# Stepwise mutation of a minibinder against a putative tail fiber assembly protein

The target is a putative tail fiber assembly protein from Enterobacterales, or possibly one domain of it.

Target sequence: MGKMRVAGADGLPAWGDIPPAPPPTLEQLQQQAESQKWSLIQPIRGKIEPLQDAVYLNIATDEEIVALTEWHRYRLALYRVDCTTAPDVQWPEQPK

Starting binder: SLAEEFDLTEEEFELIEEEMKELYKLGKGGINKEIFEKLVEEIFKDFFPNPEEGREFFEAILARLES

Structure prediction before any mutation:
């Protein structure tokens, strides 16, 4: 193993590293983007539900109302992320 | 279809409709209508090219939910 050089026409040793792993196919990159999208969406419910409960009970602070708005906007933006644009997917900014 | 009107897949539309159901319940919980409409407008602010389209979308969803 180790240092294999780029093979010449006659097969004699030539300088070359181990060939790099094949780059991901476009399909694989899109699947990775899809997985990332849903992994970001899944936990948002846990952020939104307590804030909505606070608003429903009329005890939400102004900061909590802003946070509620921002988490909804983020989840909606994630729903529309176009994973077919991988690897140049436009990801929304997560609320702080 | 409403999904096609707003350039959404059916899956995207179903997810957004669930989002609107959550907000609709919040609005029925006693929030002032003007405050609620502003909240929804802010939530969809960057989702549509302009606030008018966002309001049209929300009104279309509300009509659907009032059934």
């Amino acid at each position: 193993m180790g240092k294999m050089r780029v093979a010449g026409a006659d097969g004699l040793p030539a300088w070359g590293d181990i060939p790099p792993a094949p780059p991901p196919t476009l399909e694989q990159l899109q699947q990775q983007a899809e997985s990332q999208k849903w992994s970001l969406i899944q936990p948002i419910r846990g952020k939104i539900e307590p804030l909505q409960d606070a608003v429903y009970l009329n005890i939400a602070t102004d900061e909590e109302i802003v946070a509620l708005t921002e988490w909804h906007r983020y989840r909606l933006a994630l729903y529309r992320v176009d994973c077919t644009t991988a690897p140049d997917v436009q990801w929304p900014e997560q609320p702080k | 279809s409403l999904a096609e009107e707003f350039d959404l897949t059916e899956e995207e539309f179903e997810l957004i409709e669930e989002e609107m159901k959550e907000l609709y319940k919040l609005g029925k919980g006693g929030i002032n209508k003007e405050i609620f409409e502003k909240l929804v407008e802010e939530i969809f602010k960057d989702f549509f090219p302009n606030p008018e389209e966002g309001r049209e979308f929300f009104e279309a969803i509300l009509a659907r939910l009032e059934s």

Every structure and every judgement about binding here comes from computation, not experiment.

## 1. Binder positions 19, 22 and 26

The first mutant combines E19->N, E22->M and L26->W. Both glutamates form salt bridges with target R75, and E19 also hydrogen-bonds to target H72 and Y79. L26 rests against target V55 and Y56.

The mutant is predicted to bind far worse than the starting design, and it cannot be placed reliably on the target. Neutralizing both partners of R75 or crowding position 26 could be responsible.

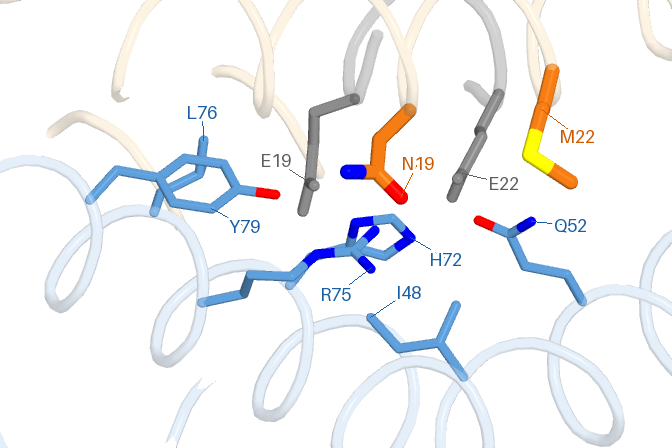
E19->N and E22->M, with the mutant laid onto the earlier pose, old side chains in gray, new ones in orange, and target Q52, H72, R75 and Y79 among the residues in blue. The close-ups each come from a single predicted structure, whose polar contacts are dashed; the description keeps to bonds found in a majority of the models.

## 2. Binder position 31

I31->L alters a loop residue that touches target V55.

Predicted affinity is essentially unchanged, and the starting design remains the running best. Leucine keeps the V55 contact, suggesting that either aliphatic shape fits here.

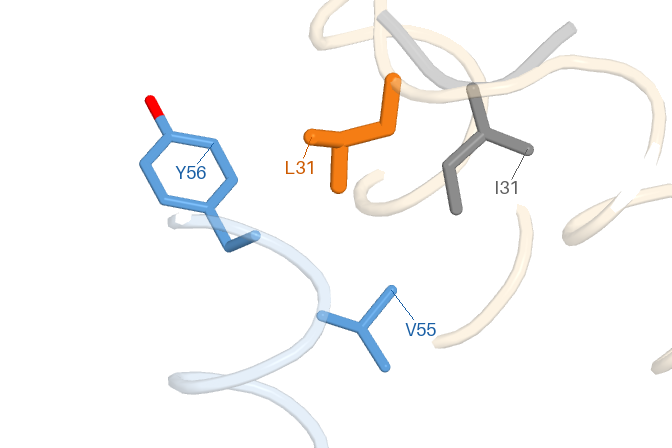
I31->L beside target V55 and Y56.

## 3. Binder positions 11, 15 and 44

This mutant carries E11->G, L15->M and F44->Y. E11 grazes target W38, L15 lies against target W38 and Y79, and F44 meets target L76.

The modelled interface deteriorates, and the mutant is dropped. No dependable binding position emerges. Glycine may weaken the helix, or the tyrosine hydroxyl may suit a nonpolar site poorly, but neither is tested alone.

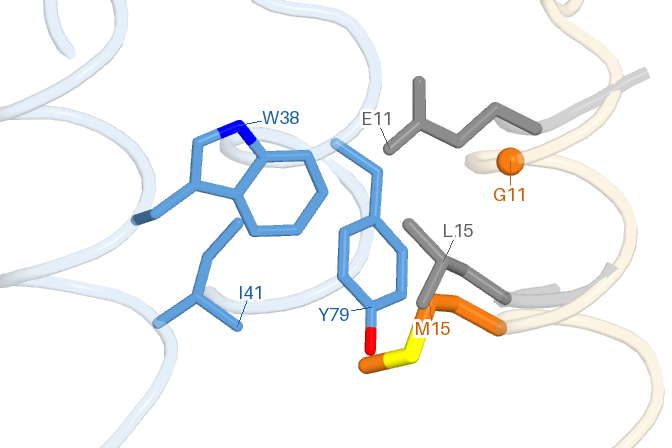
L15->M and E11->G near target W38, I41 and Y79.

## 4. Binder position 11

E11->K reverses the charge of the residue that grazes target W38.

The mutation is expected to enhance affinity and enters the running best. The lysine has no consistent partner, so its own contacts do not explain the gain. Elsewhere, binder G30 gains a hydrogen bond between its backbone and that of target Y56, while binder I16 leaves target L76, hinting at a small repositioning.

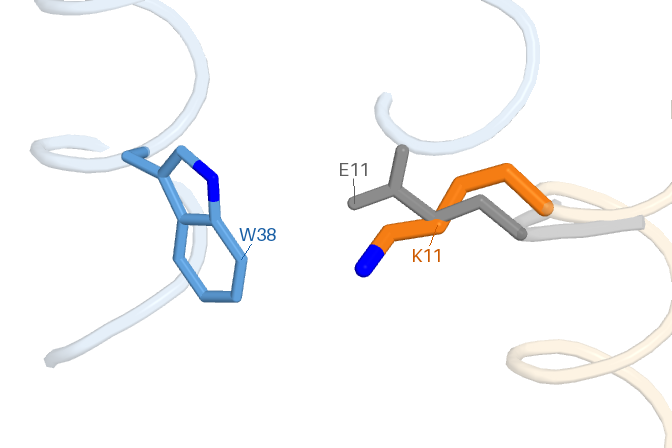
E11->K beside target W38.

## 5. Binder positions 15, 19 and 45

Here L15->D, E19->S and K45->E are made together. L15 touches target Y79, E19 bonds to target H72, R75 and Y79, and K45 lies against the similarly charged target R73.

By the score, this mutant is far inferior to the running best, and its placement is uncertain. Any benefit from offering R73 an opposite charge is plausibly outweighed by the changes at 15 and 19.

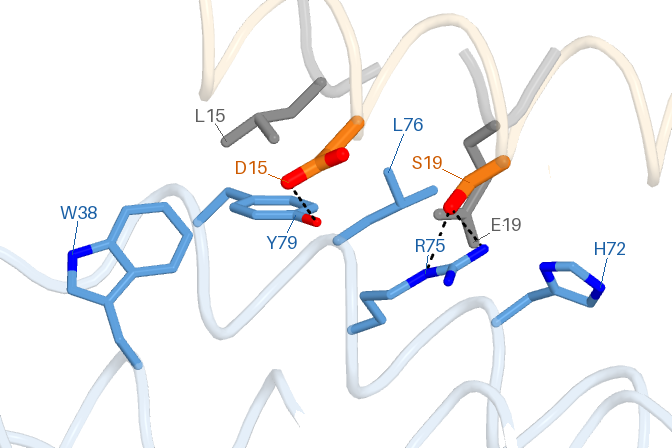
E19->S and L15->D with target W38, H72, R75, L76 and Y79.

## 6. Binder position 15

L15->D is now made alone, replacing the leucine against target Y79.

It is expected to hurt greatly and is discarded. Aspartate still reaches Y79, but the hydrogen bonds from binder E19 to target Y79 and binder G30 to target Y56 disappear, although binder E12 gains a salt bridge with target R80. A carboxylate beside an aromatic ring probably sheds water without recovering leucine's hydrophobic contact.

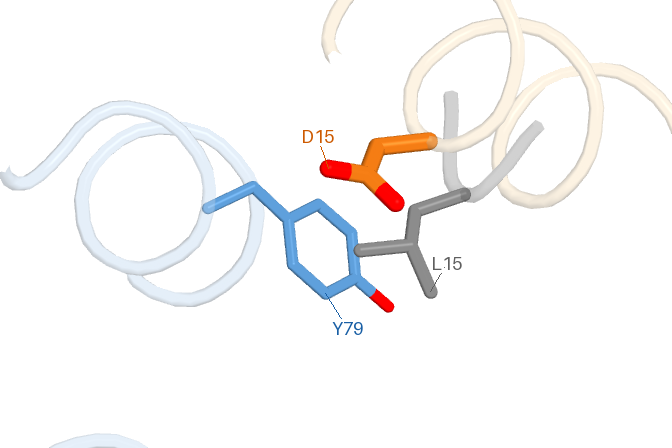
L15->D beside target Y79.

## 7. Binder positions 15, 31 and 43

L15->D is joined by I31->L and I43->V. The original residues touch target Y79, target V55, and target T69 and H72, respectively.

Predicted binding is again far worse, so the running best stands. All these contacts persist, but the hydrogen bonds lost with L15->D alone are lost again. The aspartate is likely sufficient to explain the result.

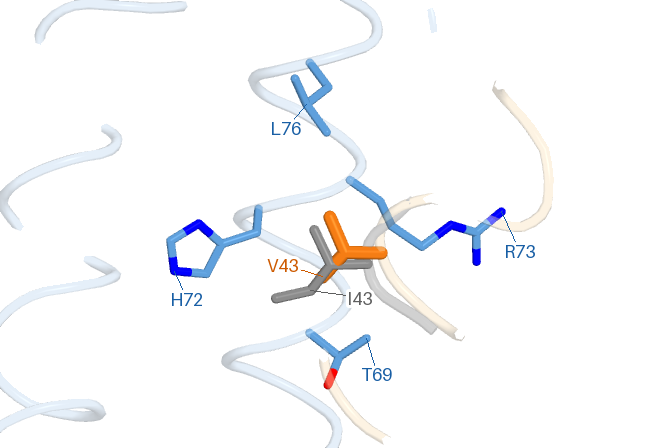
I43->V among target T69, H72, R73 and L76.

## 8. Binder positions 12, 39 and 43

This mutant combines E12->D, L39->I and I43->V. E12 only skims target Y79 and R80, and L39 skims target I65, L68 and T69. I43 sits against target T69 and H72.

The modelled interface improves, and all three mutations are carried forward. D12 forms a salt bridge with R80, I39 settles against I65, and V43 retains the isoleucine's partners. Binder E22 and D46 gain backbone-involving hydrogen bonds with target Q52 and R80, respectively, while binder E19 loses its bond to Y79. Charge pairing and closer packing may both contribute, but no single mutation can be credited.

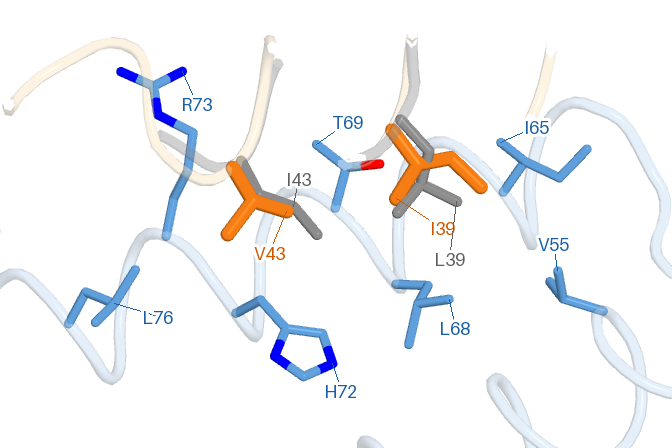
I43->V and L39->I facing target I65, L68, T69 and H72.

## 9. Binder position 29

G29->A adds a methyl group to a loop residue in marginal contact with target Y56.

The mutation is expected to reduce affinity and is not kept. Alanine makes fuller contact with Y56, but that tyrosine loses its contact with binder L26 and its backbone bond with binder G30. The methyl group may displace the loop, costing more than it adds.

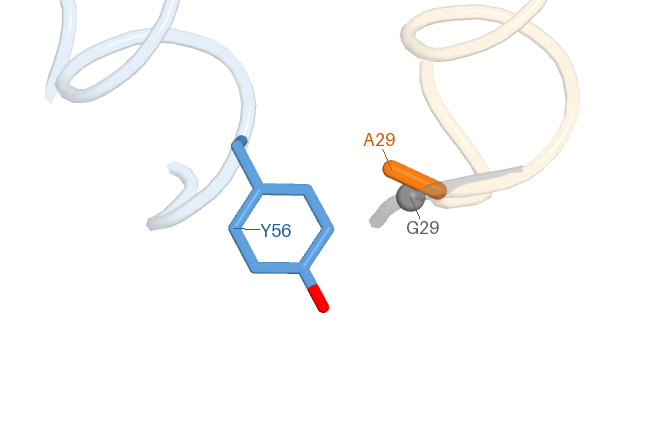
G29->A beside target Y56.

## 10. Binder positions 11, 19 and 30

The mutations are K11->N, E19->F and G30->L. K11 lies near the positive target K37, E19 bonds to target H72 and R75, and G30 hydrogen-bonds to target Y56 and N58.

The mutant is about level by the score, leaving the running best in place. F19 lies against target H72 and L76 without the polar bonds, L30 merely brushes Y56, and N11 brushes target Y79. Binder I35 and I39 gain contacts with target I65 and L68, respectively. New nonpolar packing may offset the lost bonds.

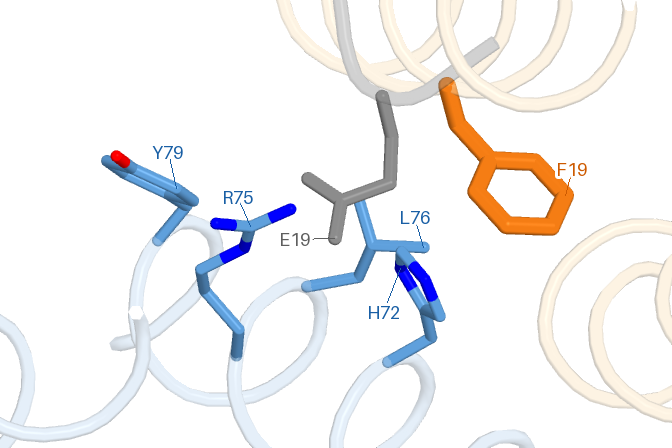
E19->F with target H72, R75, L76 and Y79.

## 11. Binder position 15

L15->D is applied to the running best from mutant 8, where the leucine still touches target Y79.

A large loss of affinity is predicted, and leucine stays. Aspartate remains against Y79, but neighbouring contacts rearrange and binder D12 loses its salt bridge with target R80. Placing a charge against the ring again seems costly.

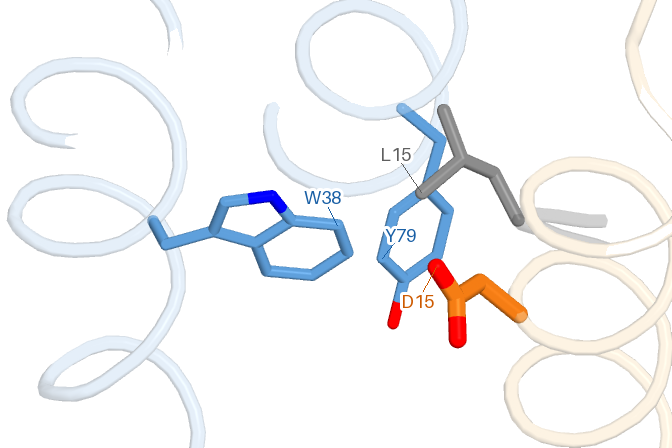
L15->D near target W38 and Y79, with the old binder laid onto the new pose.

## 12. Binder position 28

K28->E reverses a charge at the end of the binder's second helix, where lysine has only slight contact with target Y56.

This mutant is predicted to bind far worse and is set aside. Glutamate finds no stable partner, and binder G30 loses its bonds to target Y56 and N58. The effect is probably indirect: negative charge is unfavourable at a helix's C-terminal end and may unsettle the following loop.

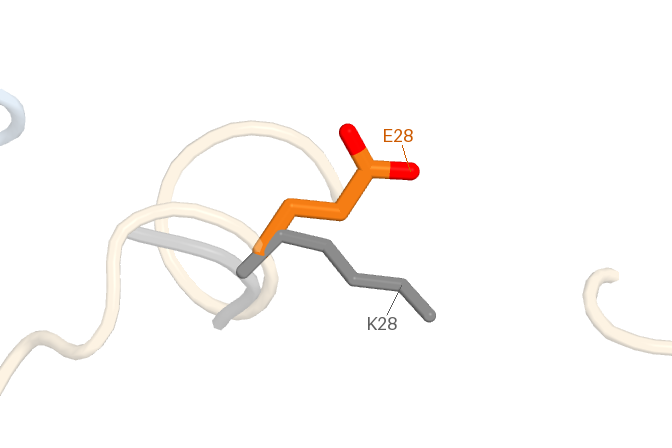
K28->E, with no target residue close enough to be drawn.

## 13. Binder position 25

K25->P places proline late in the same helix, replacing another lysine that just reaches target Y56.

The mutant is superior by the score and becomes the running best. Proline hardly touches Y56 either, but binder I31 gains contact with target N58. Although proline usually disrupts helices, here it may shape the approach to the loop; the contacts leave this unsettled.

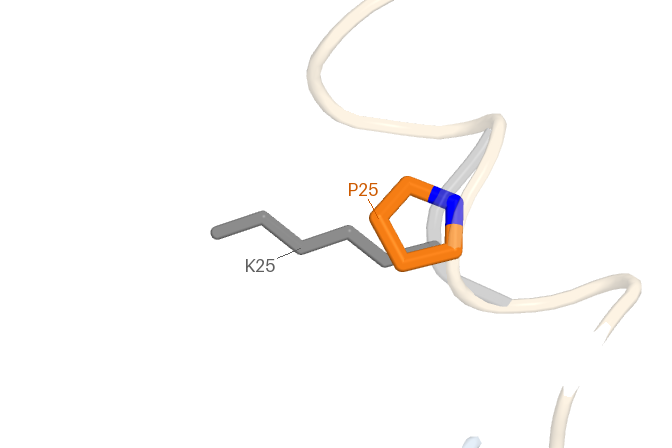
K25->P, with no target residue near enough to show.

## 14. Binder positions 15, 19 and 29

This mutant unites L15->D, E19->S and G29->A. L15 touches target Y79, E19 bonds to target H72 and R75, and G29 skims target Y56.

The modelled interface deteriorates sharply, and none of the mutations is retained. D15 and A29 touch their respective tyrosines, and serine keeps the H72 hydrogen bond but not the R75 salt bridge. Binder G30 loses its bonds to target Y56 and N58. L15->D and G29->A were each unfavourable alone, so serine's share is unclear.

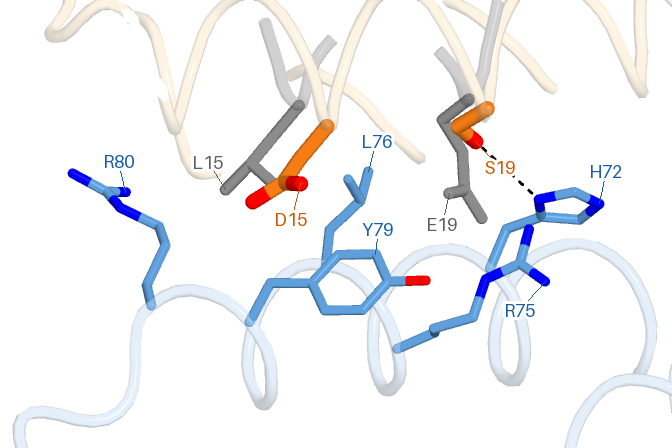
E19->S and L15->D with target H72, R75, L76, Y79 and R80.

## 15. Binder position 15

L15->D is made alone in the proline-containing running best, again replacing the leucine against target Y79.

It is expected to hurt, though less severely than before, and is rejected. Aspartate keeps the Y79 contact and no other contact changes, which points to side-chain chemistry as the likely cause.

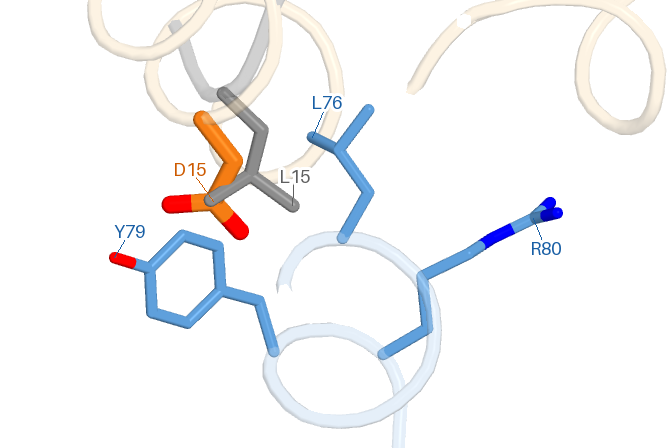
L15->D near target L76, Y79 and R80.

## 16. Binder position 19

E19->M replaces the glutamate that hydrogen-bonds to target H72, pairs with target R75 and touches target L76.

Predicted affinity falls, so glutamate is retained. Of these partners, methionine keeps only L76, and binder G30 loses its bonds to target Y56 and N58. Glutamate and phenylalanine both lie against H72, so that contact may matter alongside charge, although phenylalanine was only tested with other mutations.

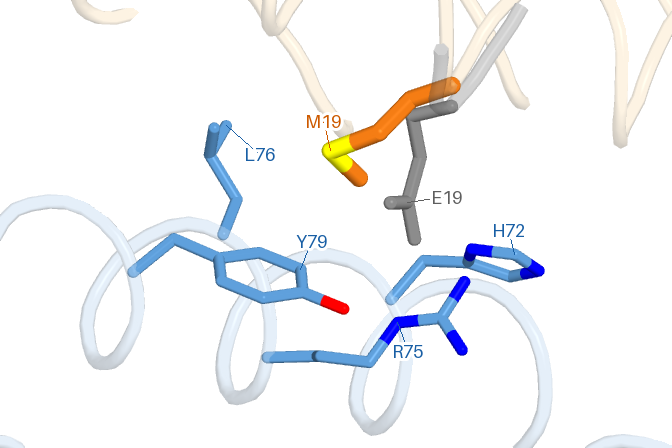
E19->M with target H72, R75, L76 and Y79.

## 17. Binder position 51

P51->E alters a residue in the binder's fourth helix that has no lasting contact with the target.

The mutation is expected to make little difference and is not adopted. Glutamate also makes no lasting contact, consistent with a position outside the interface.

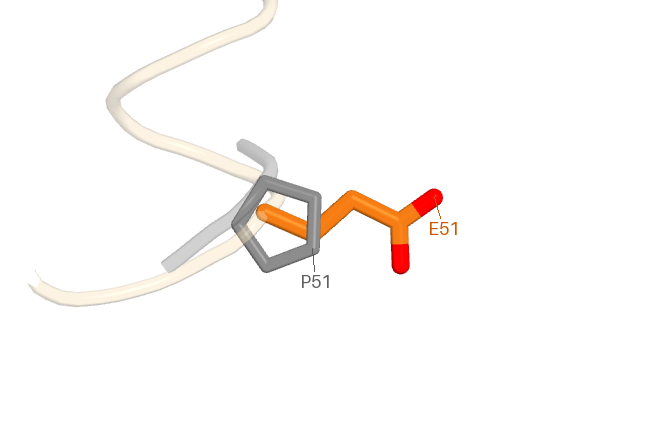
P51->E, with no target residue within drawing range.

## The final design and what the target favors

The best design overall is mutant 13, carrying E11->K, E12->D, K25->P, L39->I and I43->V. It is predicted to bind far better than the starting design, with a confidently modelled interface.

Final binder: SLAEEFDLTEKDFELIEEEMKELYPLGKGGINKEIFEKIVEEVFKDFFPNPEEGREFFEAILARLES

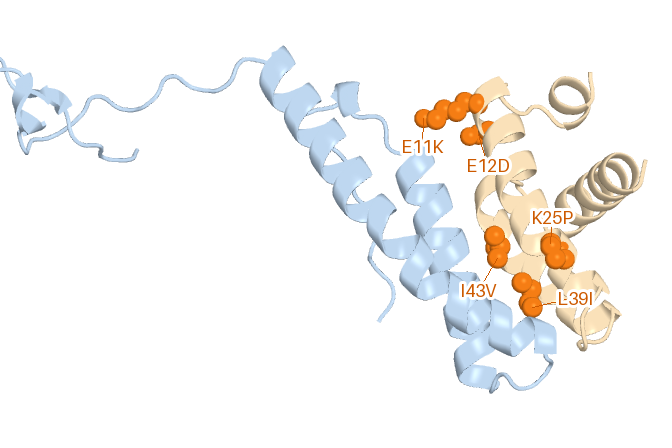
The whole final complex, with the target in pale blue, the binder in pale orange, and side chains that differ from the start as orange spheres.

The predictions favor nonpolar side chains along the target's helical surface. Binder L15 covers target Y79, binder F44 and F47 meet target L76, and binder L23, I39 and V43 span target I65, T69 and H72. Binder L26 and I31 lie against target V55, with leucine also tolerated at 31.

Around this packing, the models favor acidic partners for the target's arginines: binder D12 for R80, E19 and E22 for R75, and D46 for R73. Of these, only position 19 is probed alone, and there glutamate is preferred to methionine. Near target Y56 and N58, the favored binder has P25, K28 and a glycine loop whose G30 backbone makes hydrogen bonds. Lysine is preferred to glutamate at binder position 11.

The clearest predicted liabilities in the binder are aspartate at 15 and glutamate at 28, followed by alanine at 29 and methionine at 19.